Reading the interface between a nanobody and steroid Delta-isomerase

The starting design was a 121-residue nanobody (VHH) directed at steroid Delta-isomerase from Comamonas testosteroni.

Target sequence: MNTPEHMTAVVQRYVAALNAGDLDGIVALFADDATVEDPVGSEPRSGTAAIREFYANSLKLPLAVELTQEVRAVANEAAFAFTVSFEYQGRKTVVAPIDHFRFNGAGKVVSMRALFGEKNIHAGA

Starting nanobody: EVQLVESGGGLVQPGGSLTLSCAASGFLYGAIIMAWYRQAPGKKRELVAGINNEGRTNYMDSVKGRFTISRDNAKNSVYLQMNSLRAEDTAVYYCAREDLLGSLGLLEIHWGQGTLVTVSS

This is the structural model for those sequences.
């Protein structure tokens, strides 16, 4: 059973690694058989190679990531609200998802699902 | 495999009007930006008009007051109404669509094939 403190620390490390562009730090949080579904409804990325490719592509632009509420961590699951800000060709975009992590018995993330829709995207013209 | 198909180009006299249309097909998340670009012979491609997912628009200075961009999200389409056309508006016009493929800044930009607008007397 994962403690709330451990799961919250993993979420905080995830956020810090995204801000730092630390690809190895992100991938290390995931189990070898983990999935990443971003957004929810898309084809999940499965396994270390696919997850690494997803985050490598995402980090091509510098990201500013900020938790906007306390992490909810209970049993083997955590959910967190946050913002992701980036700039492309002078236009700033902010996405405000809620992510869900499920943890395995070793304390690794085995499932990540990112919930957001069009109302959670704020793009400049 | 998102595809964009422009239509509505053609030959028109100075002072005339045209409406360009661009329809997107394939798997679509929802564009954060739809835009029209143009490229005249021997010139670089330039942004003509853009519209974001909240409906806010931007226009190059030389077309303000003459061109209007609009989008119809239900039809995955963007339009450019061009009024008071001038010879210098002659160009190939390209539709562009910027899609956000996840929460973490992953962008994909799709381009149409272009539609020719010729303004001459």
């Amino acid at each position: 059973m994962n403690t709330p403190e451990h799961m919250t620390a993993v979420v905080q490390r995830y956020v810090a690694a995204l801000n730092a562009g630390d690809l190895d730090g992100i991938v290390a949080l995931f189990a070898d058989d983990a999935t990443v579904e971003d957004p929810v409804g898309s084809e999940p990325r499965s396994g270390t190679a696919a997850i690494r490719e997803f985050y490598a592509n995402s980090l091509k632009l510098p990201l500013a990531v900020e938790l906007t509420q306390e992490v909810r961590a209970v049993a083997n699951e955590a959910a967190f609200a946050f913002t992701v800000s980036f700039e492309y060709q002078g236009r700033k975009t902010v996405v405000a998802p809620i992510d869900h992590f499920r943890f395995n018995g070793a304390g690794k993330v085995v499932s990540m699902r990112a919930l957001f829709g069009e109302k959670n995207i704020h793009a400049g013209a | 495999e998102v595809q964009l198909v422009e239509s509505g180009g053609g030959l028109v006299q100075p002072g005339g009007s045209l409406t360009l249309s661009c329809a997107a097909s394939g798997f679509l998340y929802g564009a954060i930006i739809m835009a029209w670009y143009r490229q005249a012979p021997g010139k670089k491609r330039e942004l003509v008009a853009g519209i974001n997912n909240e409906g806010r628009t931007n226009y190059m200075d030389s077309v303000k007051g003459r061109f209007t961009i609009s989008r119809d999200n239900a039809k995955n389409s963007v339009y450019l109404q061009m009024n008071s056309l001038r010879a210098e508006d002659t160009a190939v016009y390209y539709c562009a669509r910027e899609d956000l493929l996840g929460s973490l800044g992953l962008l994909e930009i799709h381009w149409g094939q272009g539609t020719l607008v010729t303004v001459s007397s």

Residues are numbered sequentially along each chain, without an antibody numbering scheme. All structures and binding changes described here were computed predictions, and none was observed experimentally.

The binder's CDR3 loop reached into a largely hydrophobic pocket, placing L104 among target L18, F54, Y55 and V84, while S103 hydrogen-bonded to target D38. Binder L100, L107 and I109 covered the patch around target F86 and Y88, and binder E98 formed a salt bridge with target R91. In CDR2, N52, N53 and E54 hydrogen-bonded to the target's C-terminal stretch, from I121 to A123. In CDR1, Y29 rested on target P39 and S42, and I33 on target R91. Each variant was compared with the reference, meaning the best design so far.

Variant 1. With G30F and L107I engineered into the binder, the target was predicted to find it a tighter partner. The CDR1 glycine had made no steady contact, whereas F30 lay against target P39, F116, G117, E118 and I121. In CDR3, I107 kept the leucine's contacts with target F86 and Y88. Covering unused surface with a ring plausibly helped, although the replacements were not separated. Both were carried forward.

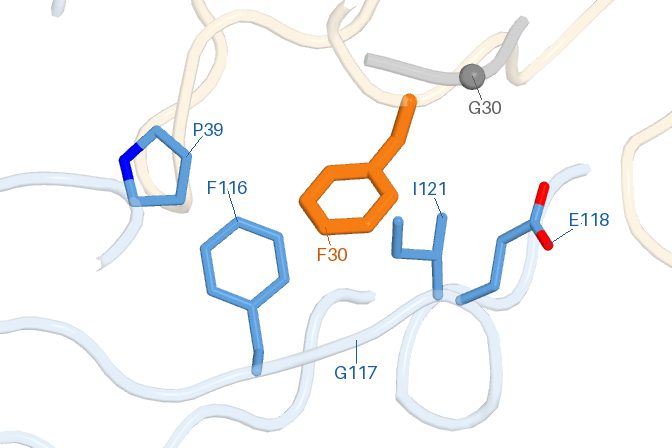
G30F beside target P39, F116, G117, E118 and I121, with the old side chain gray, the new one orange and target residues blue. These views use one predicted model apiece and draw its polar contacts as dashes; only those that persist from model to model count as bonds in the text.

Variant 2. The predicted effect of S103K and L104Y on binding was a large reduction. Within the pocket, K103 formed salt bridges with target D38 and D99, and Y104 hydrogen-bonded to target Y14 but lacked the leucine's backbone bond to target S58. Binder F30 lost target P39 and F116. Burying charge and extra bulk may have cost more than the new bonds repaid.

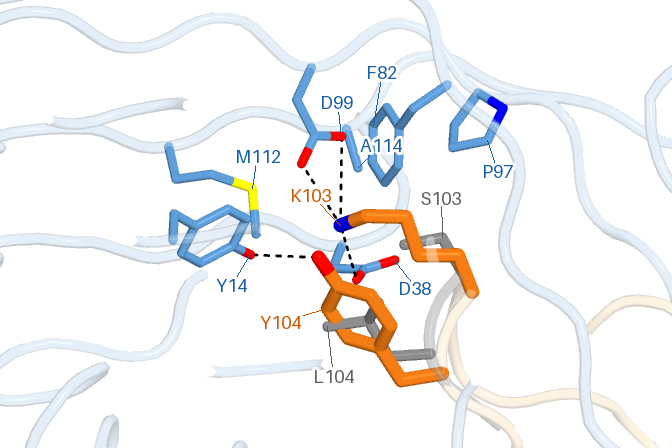
L104Y and S103K among target residues including Y14, D38, F82 and D99.

Variant 3. With N53Y and N58Y in place, modelled binding was far weaker than for the reference. In CDR2, Y53 leaned on target A123 and gave up the asparagine's hydrogen bond to the backbone of target I121, while Y58 found no steady partner. Binder F30 also lost part of its footing, suggesting that the disturbance spread to CDR1.

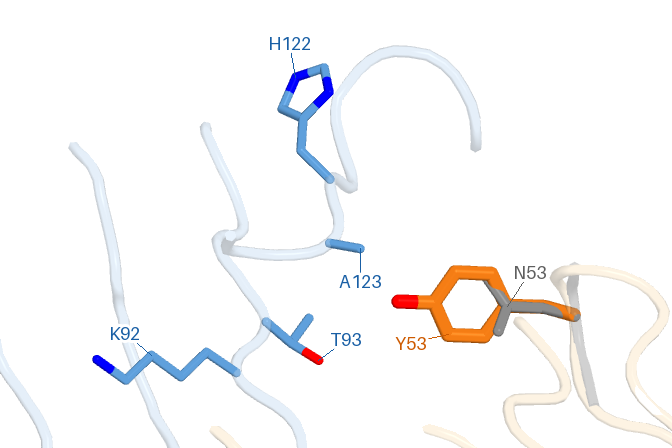
N53Y near target K92, T93, H122 and A123, with the old binder laid onto the new pose.

Variant 4. The computed outcome of N53F and L104Y was a loss of binding. F53 touched target H122 and A123 but could not preserve the bond to target I121. Y104 reached further, hydrogen-bonding to target Y14 and D99, and binder F30 again lost contacts. An aromatic ring at either position had now repeatedly accompanied a loss, though never as a lone replacement.

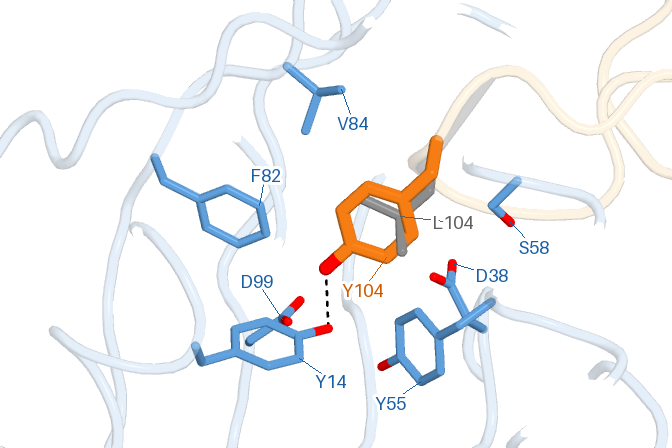
L104Y surrounded by target residues including Y14, Y55, F82 and D99.

Variant 5. I33Q and L101N against the reference: the predicted advantage probably lay with the reference. Q33 still rested on target R91, and N101 in CDR3 hydrogen-bonded to target R45, which the leucine had only grazed. Meanwhile, binder E54 lost its bond to target H122. The new bond may have earned little because water competes for such polar groups.

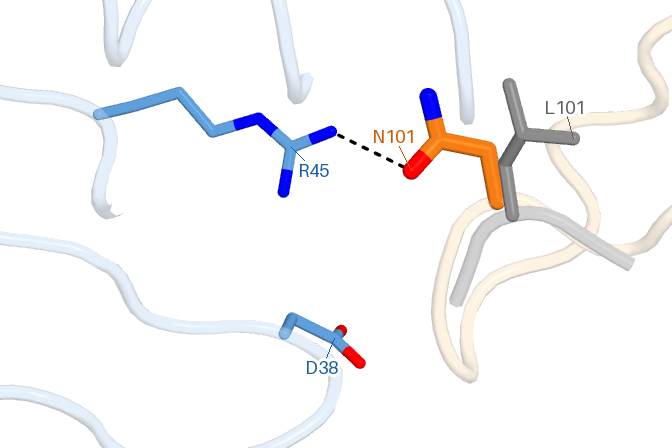
L101N next to target D38 and R45.

Variant 6. F30Q and I33S seemed binding-neutral in the prediction. Q30 retained only target E118 and I121 from the ring's contacts, and the short S33 scarcely reached target R91. Binder CDR2 gained contacts along target I121 to A123, which may have compensated. Phenylalanine at position 30 thus appeared dispensable in this combination, but the reference was kept.

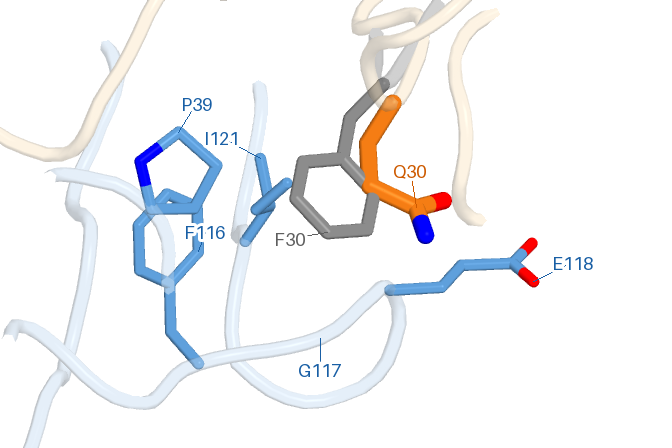
F30Q facing target P39, F116, G117, E118 and I121.

Variant 7. Adding I33F and G105A was expected to give the target a slightly tighter partner. F33 kept the contact with target R91 and extended to target A125. In CDR3, the new methyl group of A105 settled against target L61 and F86, which the glycine had only brushed. Either addition could have filled a small gap, and both entered the reference.

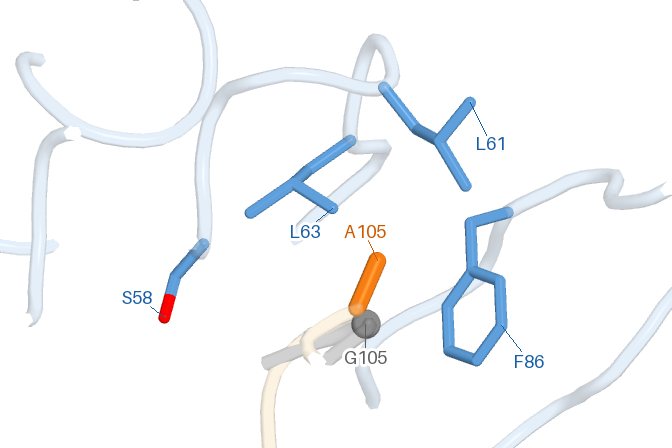
G105A beside target S58, L61, L63 and F86.

Variant 8. Judged against the new reference, the computed effect of F30Y and R56W was neutral. Y30 covered much the same patch as phenylalanine, apart from target P39. In CDR2, R56 had hardly touched target A125, and W56 made no lasting contact. A similar ring and a peripheral change plausibly left little to gain or lose. Neither was kept.

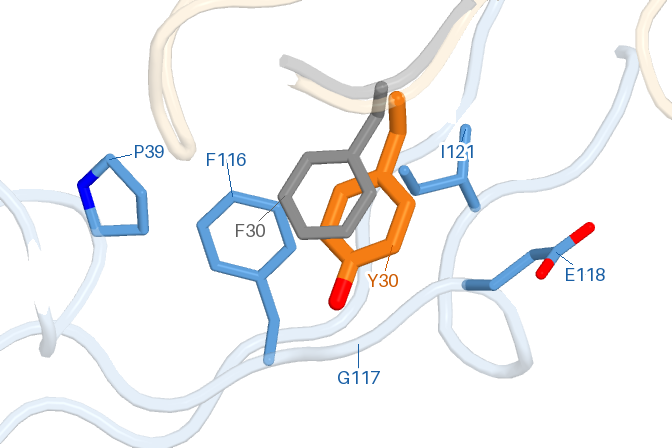
F30Y with target P39, F116, G117, E118 and I121.

Variant 9. With S103W and I107K in place, predicted binding was much weaker. W103 contacted a broad stretch of the pocket, including target Y14, L18, F82 and D99, but its neighbour L104 lost target L18. K107 gave up target F86 and brought a positive charge near target R91. Crowding and charge repulsion were both plausible causes, despite the tryptophan's extensive contacts.

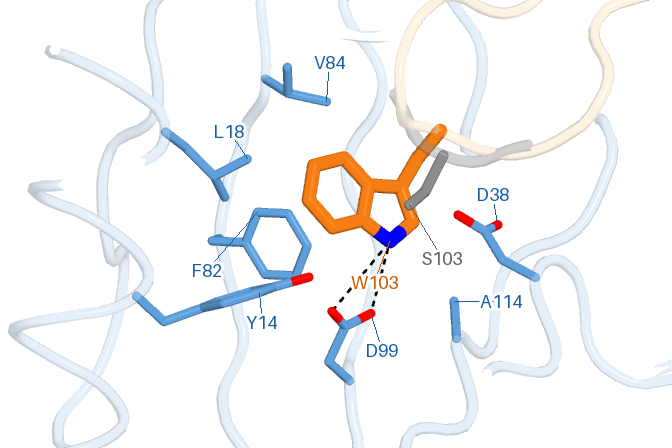
S103W among target residues including Y14, L18, D38, F82 and D99.

Variant 10. The modelled outcome of Y29N and N52E was no real change in binding. N29 lost the tyrosine's contact with target P39. E52 gave up a hydrogen bond to the backbone of target A123 and touched target R91, while the backbones of binder N53 and E54 bonded to A123 instead. CDR2 seemed able to hold this stretch in another way. The reference stood.

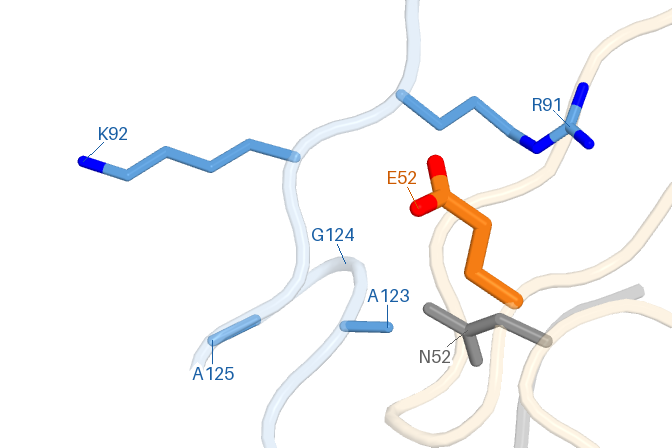
N52E near target R91, K92, A123, G124 and A125.

Variant 11. A105G and L106E against the reference: a predicted tie. Returning to glycine loosened the contacts with target L61 and F86. E106 lost the leucine's contact with target F54 but hydrogen-bonded to target N57. The changes may have offset each other, or both CDR3 positions may have been tolerant. Neither was carried forward.

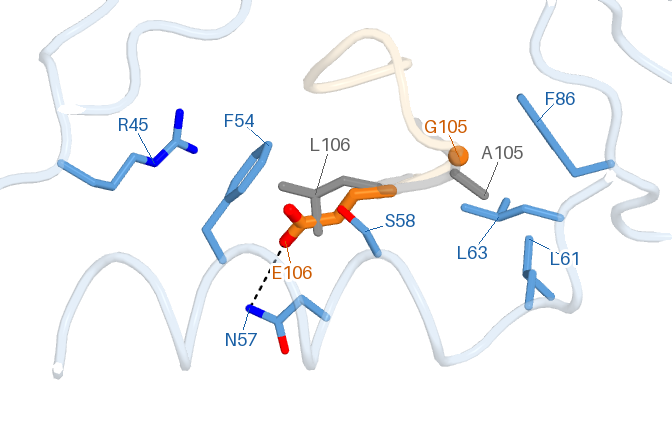
A105G and L106E with target residues including F54, N57, L61 and F86.

Variant 12. Y29R and G102N seemed to help predicted binding slightly. R29 had no steady partner, whereas the tyrosine had touched target P39. In CDR3, where glycine had only skimmed the surface, N102 fitted against target D38 and F54 and hydrogen-bonded to target S58. The contacts pointed toward N102, but no variant isolated it. Both replacements joined the reference.

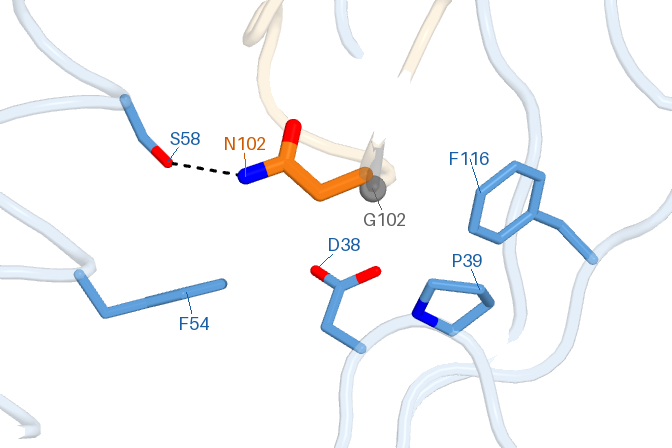
G102N beside target D38, P39, F54, S58 and F116.

Variant 13. With D99V and L106V built into the binder, the target was predicted to find it an essentially unchanged partner. Binder position 99 made no steady contact as either aspartate or valine. V106 kept target N57 and added target S58, while CDR2 lost some of its hold on target A123. These shifts may have cancelled, and the reference was retained.

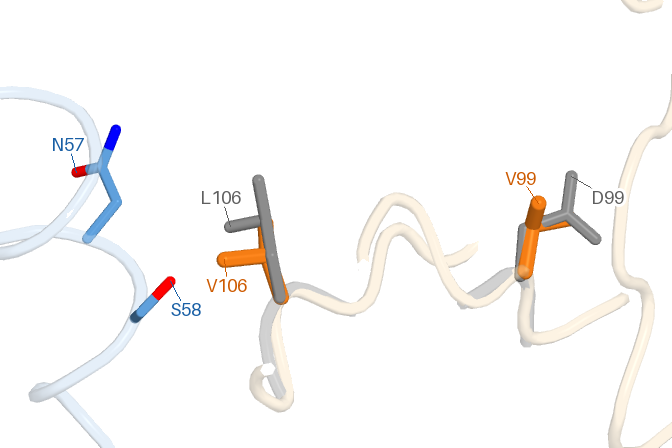
Binder replacements L106V and D99V with target N57 and S58.

Variant 14. The computed effect of L101R and A105V on binding was a large reduction. R101, like the leucine, only grazed target D38 and P39. V105 stayed on target F86 but exchanged target L61 for L63, and binder N52 lost its bond to target A123. A branched side chain may have fitted poorly at position 105, although the contacts did not explain so large a loss.

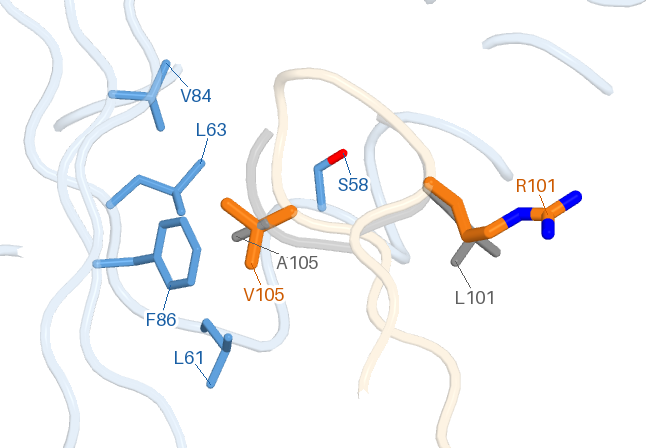
A105V and L101R with target S58, L61, L63, V84 and F86.

Variant 15. With F30L and F33I in place, binding was expected to be weaker than for the reference. L30 reached the same target residues as phenylalanine, while I33 kept target R91 but lost target A125. Together with variant 7, this suggested that the ring at position 33 was useful, though a poorer fit by L30 could not be excluded.

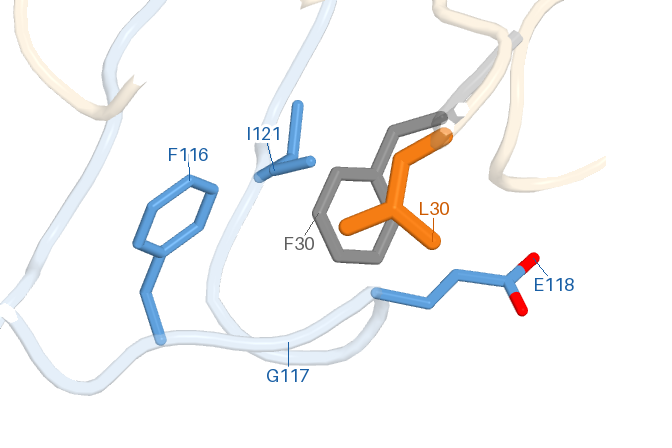
F30L against target F116, G117, E118 and I121.

Variant 16. The predicted outcome of N52S and L106V was a gain in binding. The smaller S52 preserved the hydrogen bond to the backbone of target A123 while releasing target G124 and A125, and binder N58 came to rest on A125. V106 added target S58, to which binder L104 regained its backbone bond. The tie in variant 13 hinted that the serine, or the pairing, mattered more than valine alone. Both were carried forward.

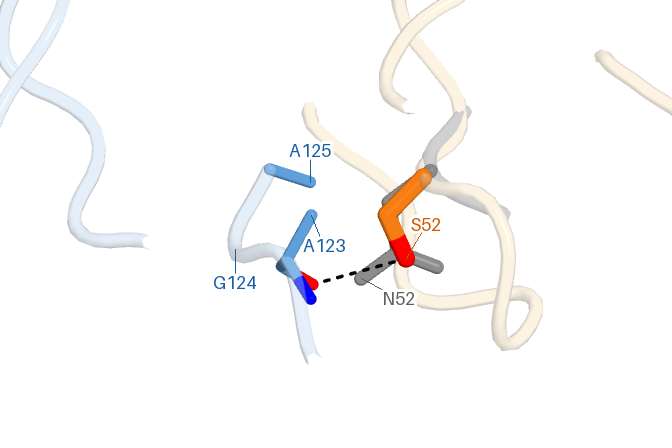
N52S alongside target A123, G124 and A125.

Variant 17. F33Q and I107R against the reference: the modelled advantage went to the reference. Q33 hydrogen-bonded to target R91 but no longer reached target A125. R107 kept target Y88 and lost target F86, as lysine had in variant 9. Both replacements put polar groups where nonpolar side chains had rested, which may account for the loss.

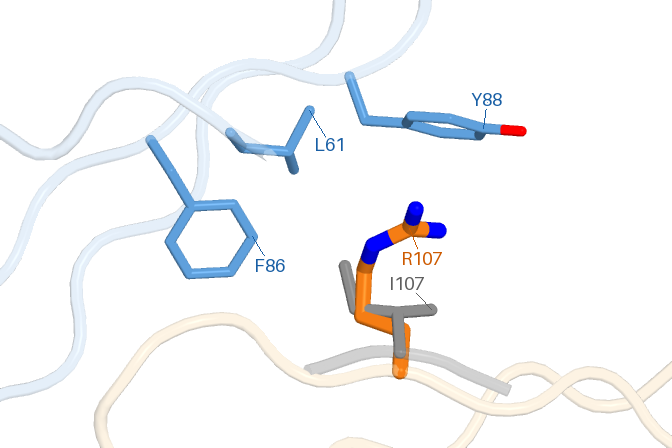
I107R near target L61, F86 and Y88.

Variant 18. I32W and L104F seemed to hurt predicted binding badly. In CDR1, W32 pressed against target Y88, T93 and A123, where isoleucine had made little contact. F104 kept the leucine's neighbours but lost the backbone bond to target S58, and binder F30 slipped off target F116 and G117. Either larger side chain may have pushed the loops out of position.

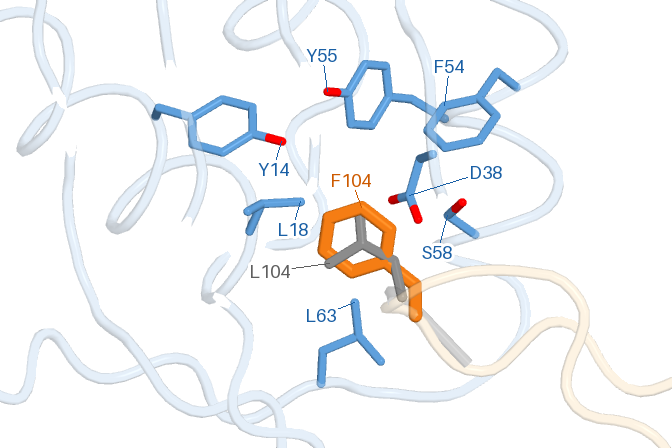
L104F among target residues including L18, F54, Y55, S58 and L63.

Variant 19. Introducing F33Y and S52N was predicted to give the target a looser partner. Y33 held target R91 but lost target A125, as did binder N58. The restored N52 touched target A123 without the serine's hydrogen bond. A poorer grip on the target's C-terminus was a likely explanation, and neither replacement was kept.

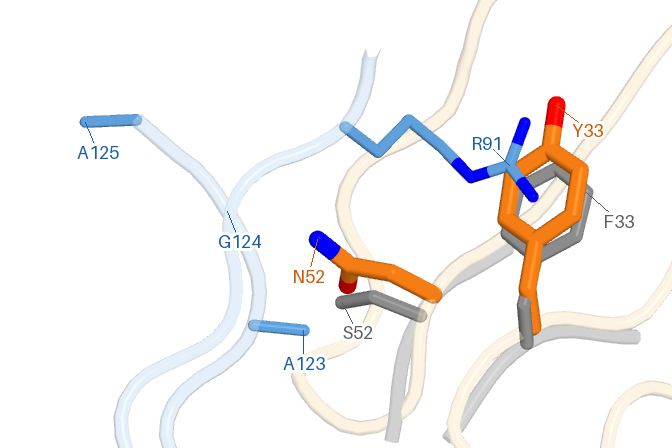
S52N and F33Y with target R91, A123, G124 and A125.

The best design overall was variant 16, which carried Y29R, G30F, I33F, N52S, G102N, G105A, L106V and L107I. It was predicted to bind far better than the starting nanobody, and its interface was modelled with confidence.

Final nanobody: EVQLVESGGGLVQPGGSLTLSCAASGFLRFAIFMAWYRQAPGKKRELVAGISNEGRTNYMDSVKGRFTISRDNAKNSVYLQMNSLRAEDTAVYYCAREDLLNSLAVIEIHWGQGTLVTVSS

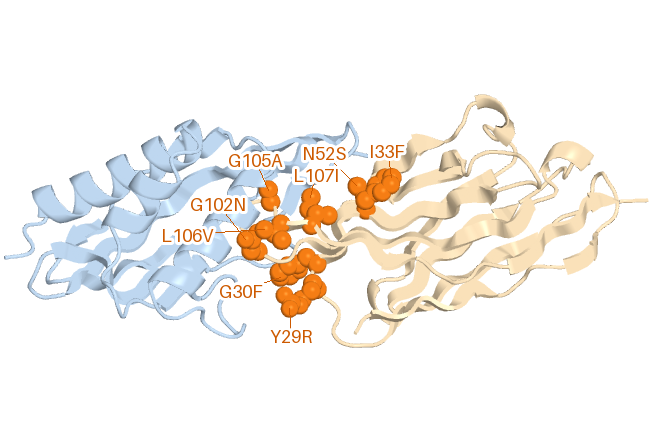
The whole final complex, with the target pale blue, the binder pale orange and side chains that differ from the start as orange spheres.

Because replacements came in pairs, the preferences of single positions remained inferences. In the pocket, the predictions favored a CDR3 with side chains of modest size: a small hydrogen-bonding S103 at target D38, an aliphatic L104 among the hydrophobic residues, and a polar N102 reaching target S58. Around these they favored a small residue at binder position 105, valine at the fairly tolerant 106, and a nonpolar 107 against target F86 and Y88. Binder E98 and L100 also carried contacts, to target R91 and I121, but were never varied.

Outside the pocket, the predictions favored a binder residue at 30 that covered target E118 and I121, with phenylalanine, tyrosine and glutamine all serviceable, and phenylalanine at 33 spanning target R91 and A125. Compact polar residues in CDR2, notably S52 and N53, suited the backbone of the target's C-terminus.

The changes to avoid, on these predictions, were bulky residues at binder position 103, aromatic rings at 53 or 104, and positive charge at 107, with W32, R101 and V105 also suspect. Several of these made new contacts while established ones disappeared elsewhere. The predictions favored filling open space while leaving the rest of the interface seated.